Researcher: The target is a CdiI immunity protein domain-containing protein from Tatumella ptyseos, or possibly one domain of it.

Target sequence: MLSTTHIDIMIEGSLNQDFDYITGTETIDDAIDIYTKGLATQDHQDLKKEVLAFLCSDDSTIKSEFKTRYFNYFSPEEGKGLLLRVLEGLEKAEQK

Starting design, an 81-residue minibinder: GVSRKDLRDLYFDMQQEGVGDPEKKLVIALLFRFVFKEKLPPLEAVDKFEEEQLSGVKKGVSPEIVKEAADLARERIRELQ

Predicted starting complex, target first:
Amino acid sequence: MLSTTHIDIMIEGSLNQDFDYITGTETIDDAIDIYTKGLATQDHQDLKKEVLAFLCSDDSTIKSEFKTRYFNYFSPEEGKGLLLRVLEGLEKAEQK
Amino acid sequence: GVSRKDLRDLYFDMQQEGVGDPEKKLVIALLFRFVFKEKLPPLEAVDKFEEEQLSGVKKGVSPEIVKEAADLARERIRELQ
Repeated sequence: MLSTTHIDIMIEGSLNQDFDYITGTETIDDAIDIYTKGLATQDHQDLKKEVLAFLCSDDSTIKSEFKTRYFNYFSPEEGKGLLLRVLEGLEKAEQK
Repeated sequence: GVSRKDLRDLYFDMQQEGVGDPEKKLVIALLFRFVFKEKLPPLEAVDKFEEEQLSGVKKGVSPEIVKEAADLARERIRELQ
């Protein structure tokens, strides 16, 4: 089973239907950058580990797991792209 | 009352208190997601969230952490009113 606690925190708390209000941004891309830049080091590394583990699955598994967990927030088709974009934001925050 | 901006600011303040405690951070995220979505006054929304979580609707979340987060949120919301 995938560990998704930090992904759940991100989506439930910030990257949901109210993301623009919560993050102060107009686009999900900007919301992702704000979120990933603002993480404390421990949370950053734990989220990255979870995202990488999730992305290690094949595409059909990613889609089905995303549907099971986050169907109220994003379509299953968006799941892999969202996780890849979050990984990009995490890596950008590392480059200071 | 308490504005939506005040609640957003409170959410992030409480998330900072949960650094290193992912179960606490998850409960705080779920609590504020519920508060933001509900059409109830914030204190009533917190009470309803706590009641639903303690009834066992969502497993894997410690009742002690749910009570702790709800109590903290109520304390902070009352200070804002």

How does it sit?

Modeller: It binds in the model mainly through two helices. From the first, Arg4, Arg8 and Phe12 gather around target Tyr21 and Ile22, while Tyr11 lies against target Gly13. From the second, Lys25, Leu26, Ala29 and Leu30 follow the target helix bearing Ile9 and Glu12, and Lys25 also pairs with target Asp43. Further along, the binder's Arg33 reaches target Tyr73, and its Phe36 meets target Tyr21 and Ile22. All structures and outcomes here are computed predictions, untested by experiment.

Researcher: The first trial combines Q16F and G20K. Is this variant predicted to be a poorer binder than the starting design?

Modeller: No, a better one, so it becomes the parent sequence. The binder's Gln16, in the first helix, only grazes target Gly38, whereas Phe16 settles against target Tyr35, Gly38 and Leu39. Lys20, in a binder loop, finds no lasting partner. The ring covering a hydrophobic patch is the likelier cause, though the edits come together and other contacts shift too.

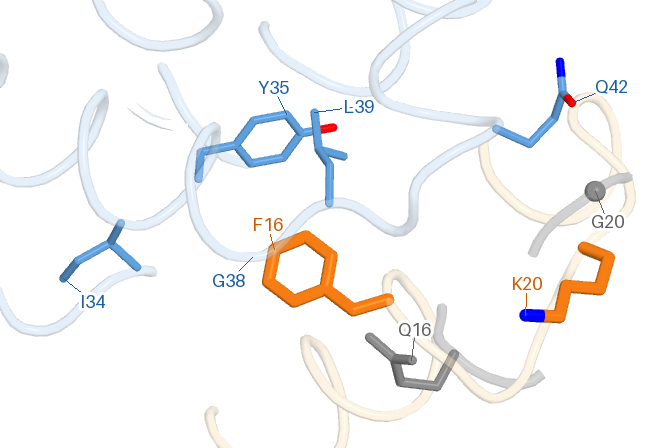
Q16F and G20K near target Tyr35, Gly38, Leu39 and Gln42, with old side chains gray, new ones orange and target residues blue. Each close-up shows one of several predicted models, with close polar atoms joined by dashes; a bond that most other predictions lack is treated as absent in the text.

Researcher: Is the R8N and E23D variant predicted to bind more strongly?

Modeller: No, it appears to bind more weakly. The binder's Arg8 hydrogen-bonds to the backbone of target Tyr21 and Ile22 and lies along target Ile22, Thr23 and Gly24. The shorter Asn8 keeps only the Tyr21 bond and the Ile22 packing. Binder position 23 has no stable contact either way, so lost reach is a plausible cause.

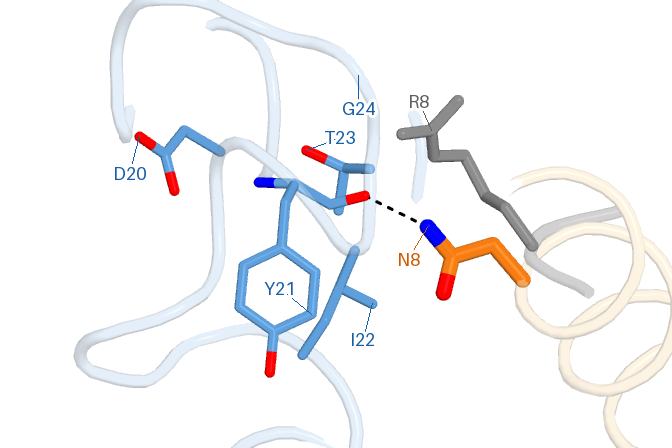
R8N beside target Tyr21, Ile22, Thr23 and Gly24.

Researcher: Does R8N with K24I cost us any predicted binding?

Modeller: Yes, binding is lost relative to the parent sequence. The binder's Asn8 retains just the backbone bond to target Tyr21, and its position 24 stays clear of the target as lysine or isoleucine. Suspicion again falls on losing the arginine.

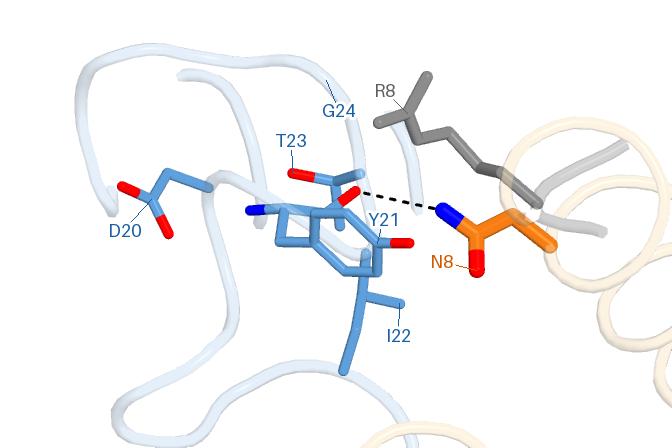
R8N alongside the target stretch from Asp20 to Gly24.

Researcher: True or false: with R4W and K25W, the model has it binding less well than the parent sequence.

Modeller: True, far less well. The binder's Arg4 rests on target Tyr21, while its Lys25 lies across target Ile9 and forms a salt bridge with target Asp43. Tryptophan is bulky and cannot supply that charge. The variant has no reliable placement, though, so neither edit can be singled out.

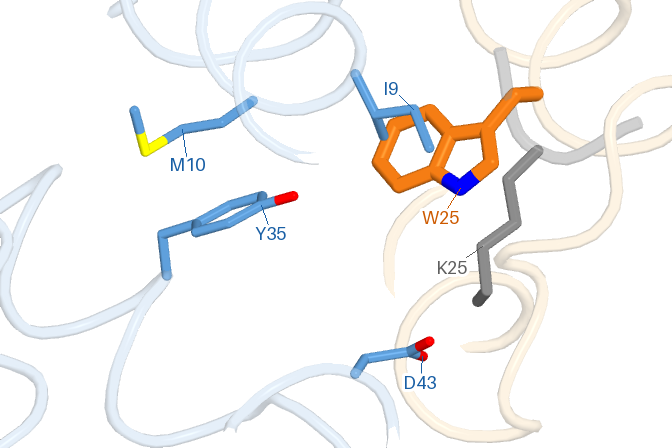
K25W near target Ile9, Tyr35 and Asp43, with the variant laid onto the earlier design's pose.

Researcher: Is the Y11T and K37Y variant a poorer binder in the predictions?

Modeller: Yes, much poorer. The binder's Tyr11 hydrogen-bonds to target Ser14 and the Gly13 backbone, and leans on target Ile22. Its Lys37, in the second helix, pairs with target Asp18. Threonine is probably too short for the first job and tyrosine lacks the charge for the second, but the model cannot place this variant with confidence.

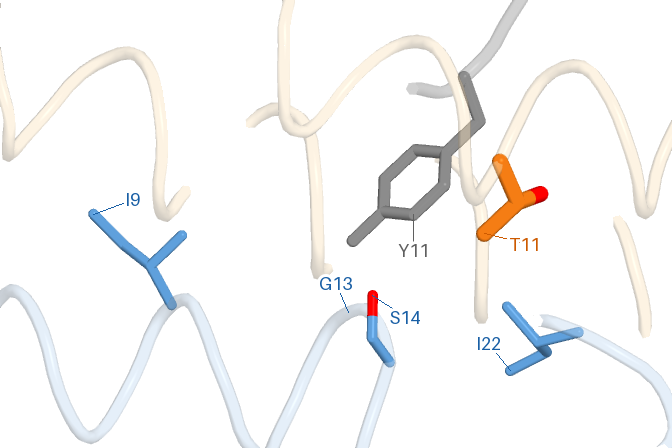
Y11T near target Gly13, Ser14 and Ile22.

Researcher: Are R8N, Q15L and G18L together predicted to strengthen binding?

Modeller: Yes, the variant appears to bind more strongly, and it becomes the parent sequence. The binder's Gln15 only brushes target Ile9 and Asp43, while Leu15 sits against Ile9, a good hydrophobic match. Its Leu18 makes no lasting contact, although leucine generally suits a helix better than glycine. Its Asn8 keeps both backbone bonds but loses arginine's packing. Given the earlier trials, the other edits may be outweighing a cost from R8N.

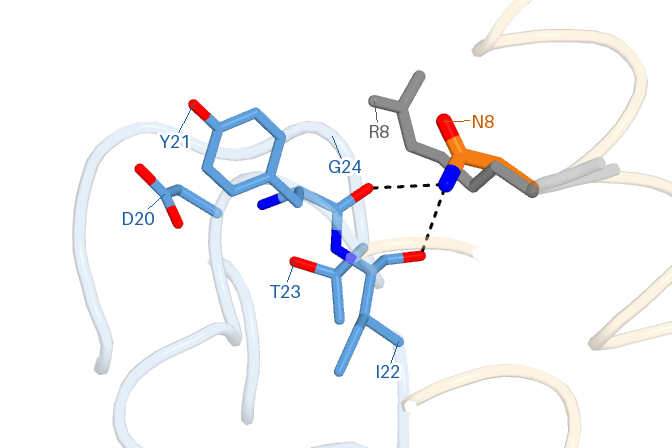
R8N next to target Tyr21, Ile22 and Thr23.

Researcher: Do F12R and A29D cost anything in predicted binding?

Modeller: Yes, a great deal, and no dependable pose emerges. The binder's Phe12 lies on target Thr23, and its Ala29 just reaches target Ile9 and Gly13. Both edits put charge where nonpolar side chains face the target, and either could be responsible.

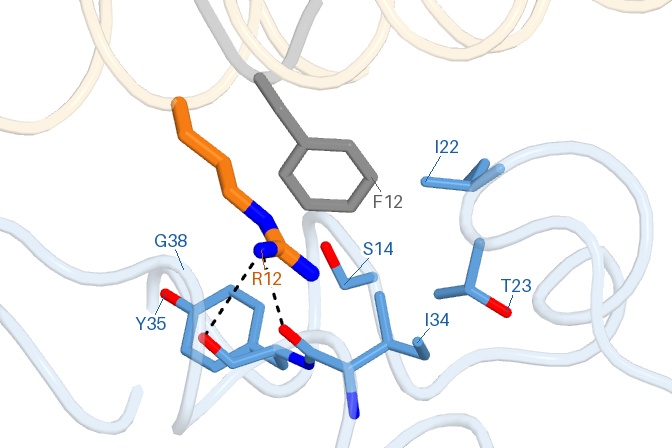
F12R near target Ile22, Thr23 and Tyr35.

Researcher: True or false: with L30R, predicted binding falls below that of the parent sequence.

Modeller: False; it is predicted to bind far better, and the edit is carried forward. The binder's Leu30, in the second helix, merely rests against target Glu12. Arg30 forms a salt bridge with it, and binder Tyr11 gains packing on target Gly13. This edit stands alone, so the gain is its own, most likely because the acid now has a complementary charge.

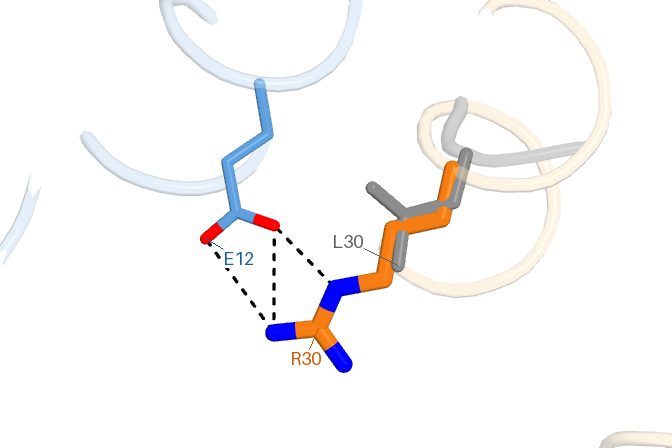
L30R beside target Glu12.

Researcher: Is the Y11E variant expected to be a poorer binder?

Modeller: Yes, far poorer. The binder's Glu11 still touches target Gly13, but loses tyrosine's hydrogen bonds to target Gly13 and Ser14 and its packing on target Ile22. The bridge from binder Lys37 to target Asp18 goes too. This site seems to need a ring with a hydrogen-bond donor, and glutamate offers neither.

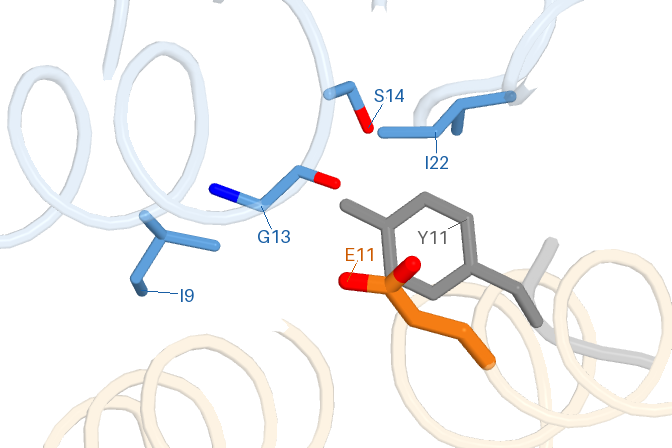
Y11E near target Ile9, Gly13, Ser14 and Ile22.

Researcher: Is the L26F and A29K variant predicted to bind more strongly?

Modeller: No, it appears to bind much more weakly, with no trustworthy pose. The binder's Leu26 sits on target Asp8 and Ile9, and its Ala29 on Ile9. Both replacements are larger, so they may crowd the place where the helices meet.

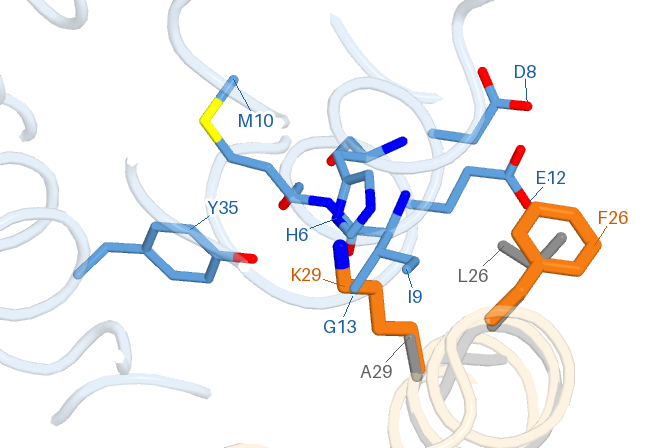
A29K and L26F near target Asp8, Ile9, Glu12 and Gly13, with the variant laid onto the earlier design's pose.

Researcher: Do N8R and K24I cost us any predicted binding?

Modeller: No, the variant gains binding and becomes the parent sequence. The binder's Arg8 keeps asparagine's backbone bonds to target Tyr21 and Ile22 and restores packing along target Ile22, Thr23 and Gly24. Its Ile24 has no stable target contact. K24I thus features in both a loss and a gain, which points toward the arginine without proving it.

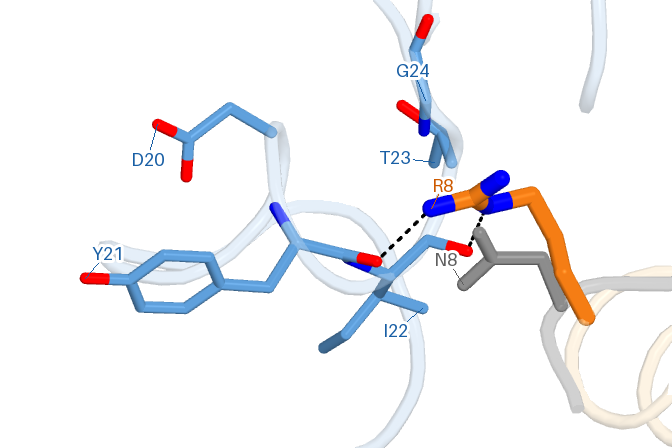
N8R beside target Tyr21, Ile22, Thr23 and Gly24.

Researcher: True or false: with F16Q and A29Q, the design is expected to bind less well.

Modeller: True, much less well, and its placement is uncertain. The binder gives up the ring covering target Tyr35, Gly38 and Leu39, and a longer, polar side chain replaces its Ala29 against target Ile9. Every larger residue tried at position 29 accompanies a steep drop, but always with a second edit.

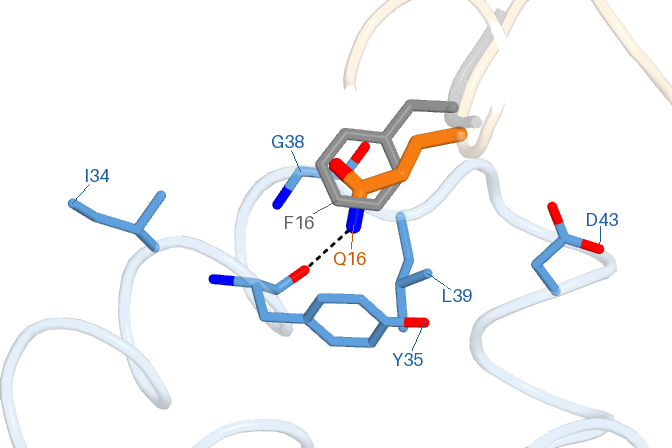
F16Q near target Tyr35, Gly38 and Leu39.

Researcher: Does the model make the L26A and R33K variant a poorer binder?

Modeller: Yes, far poorer. The binder's Ala26 hardly reaches target Ile9, where leucine covers both Asp8 and Ile9. Its Arg33 pairs with target Asp18 and lies against target Ile22 and Tyr73, whereas Lys33 makes only glancing contacts. Keeping the charge apparently does not make up for two smaller side chains.

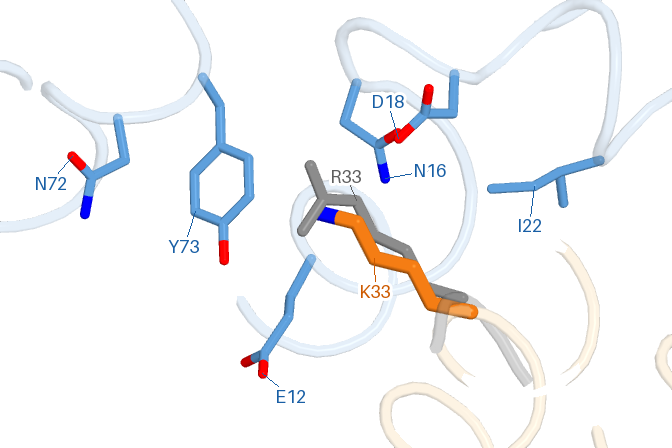
R33K near target Glu12, Asp18, Ile22 and Tyr73.

Researcher: Is the F36L variant predicted to bind more strongly?

Modeller: No, it appears comparable, and the parent sequence keeps phenylalanine. Leucine at binder position 36 meets target Ile22 as the ring does, though a little packing is lost elsewhere. A sizeable hydrophobic side chain seems sufficient here.

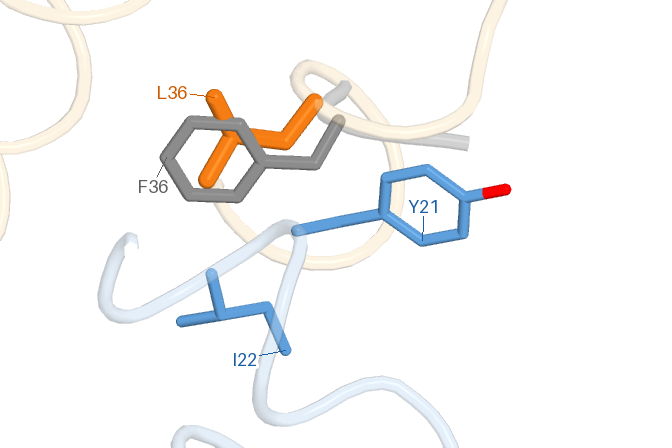
F36L beside target Tyr21 and Ile22.

Researcher: Do L15E and R30A cost anything in predicted binding?

Modeller: Yes, a lot is lost. The binder's Leu15 nestles against target Ile9 and Tyr35, while Glu15 only skims target Ile9 and Asp43, bringing like charges near each other. Its Ala30 cannot form the salt bridge to target Glu12. Both changes plausibly contribute.

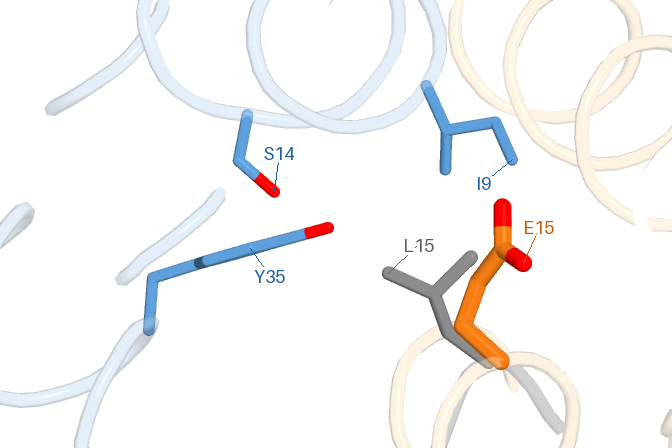
L15E near target Ile9, Ser14 and Tyr35.

Researcher: True or false: with F16Q and R30K, the predicted binding no longer matches the parent sequence's.

Modeller: True, it binds far less well in the model. The binder's Gln16 still touches target Gly38 and Leu39 but loses Tyr35, and packing thins elsewhere. Its Lys30 preserves the bridge to target Glu12. That makes the missing ring the likelier cause, although lysine may not fully replace arginine.

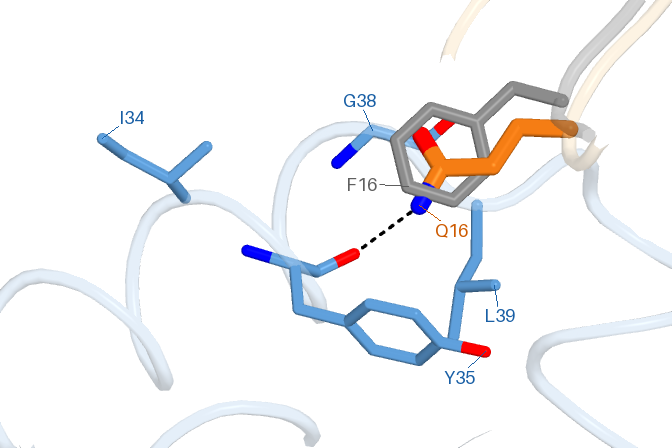
F16Q beside target Ile34, Tyr35, Gly38 and Leu39.

Researcher: Which design comes out best overall?

Modeller: The one carrying Q15L, Q16F, G18L, G20K, K24I and L30R, with Arg8 restored. It is predicted to bind far better than the starting design, with a confidently modelled interface.

Final sequence: GVSRKDLRDLYFDMLFELVKDPEIKLVIARLFRFVFKEKLPPLEAVDKFEEEQLSGVKKGVSPEIVKEAADLARERIRELQ

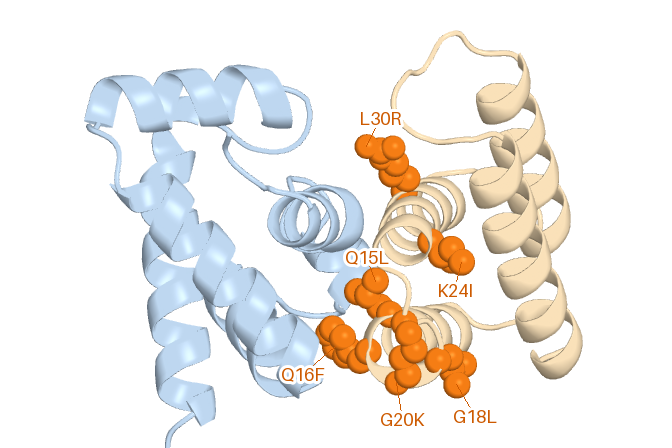
The whole final complex, with the target pale blue, the binder pale orange and side chains that differ from the start as orange spheres.

Researcher: What does this target want from a binder?

Modeller: The predictions favor hydrophobic cover for the target's nonpolar patches and positive partners for its acids. On the binder's first helix, that means Leu15 and Phe16 against target Ile9, Tyr35 and Leu39, with Arg8 and Phe12 along target Ile22 and Thr23, and Tyr11 bonding to target Gly13 and Ser14. On the second, Arg30 pairs with target Glu12, Lys25 with target Asp43, and Arg33 and Lys37 with target Asp18. The binder's Leu26 and small Ala29 fit against target Ile9, and its position 36 accepts phenylalanine or leucine.

The clearest evidence concerns the binder's Tyr11, Arg30 and position 36, each edited alone; the rest is inferred from combined edits. The predictions argue against acids at binder positions 11 and 15, charge at 12, a polar residue at 16, extra bulk at 25, 26 or 29, and shortening the side chains at 8, 26 or 33.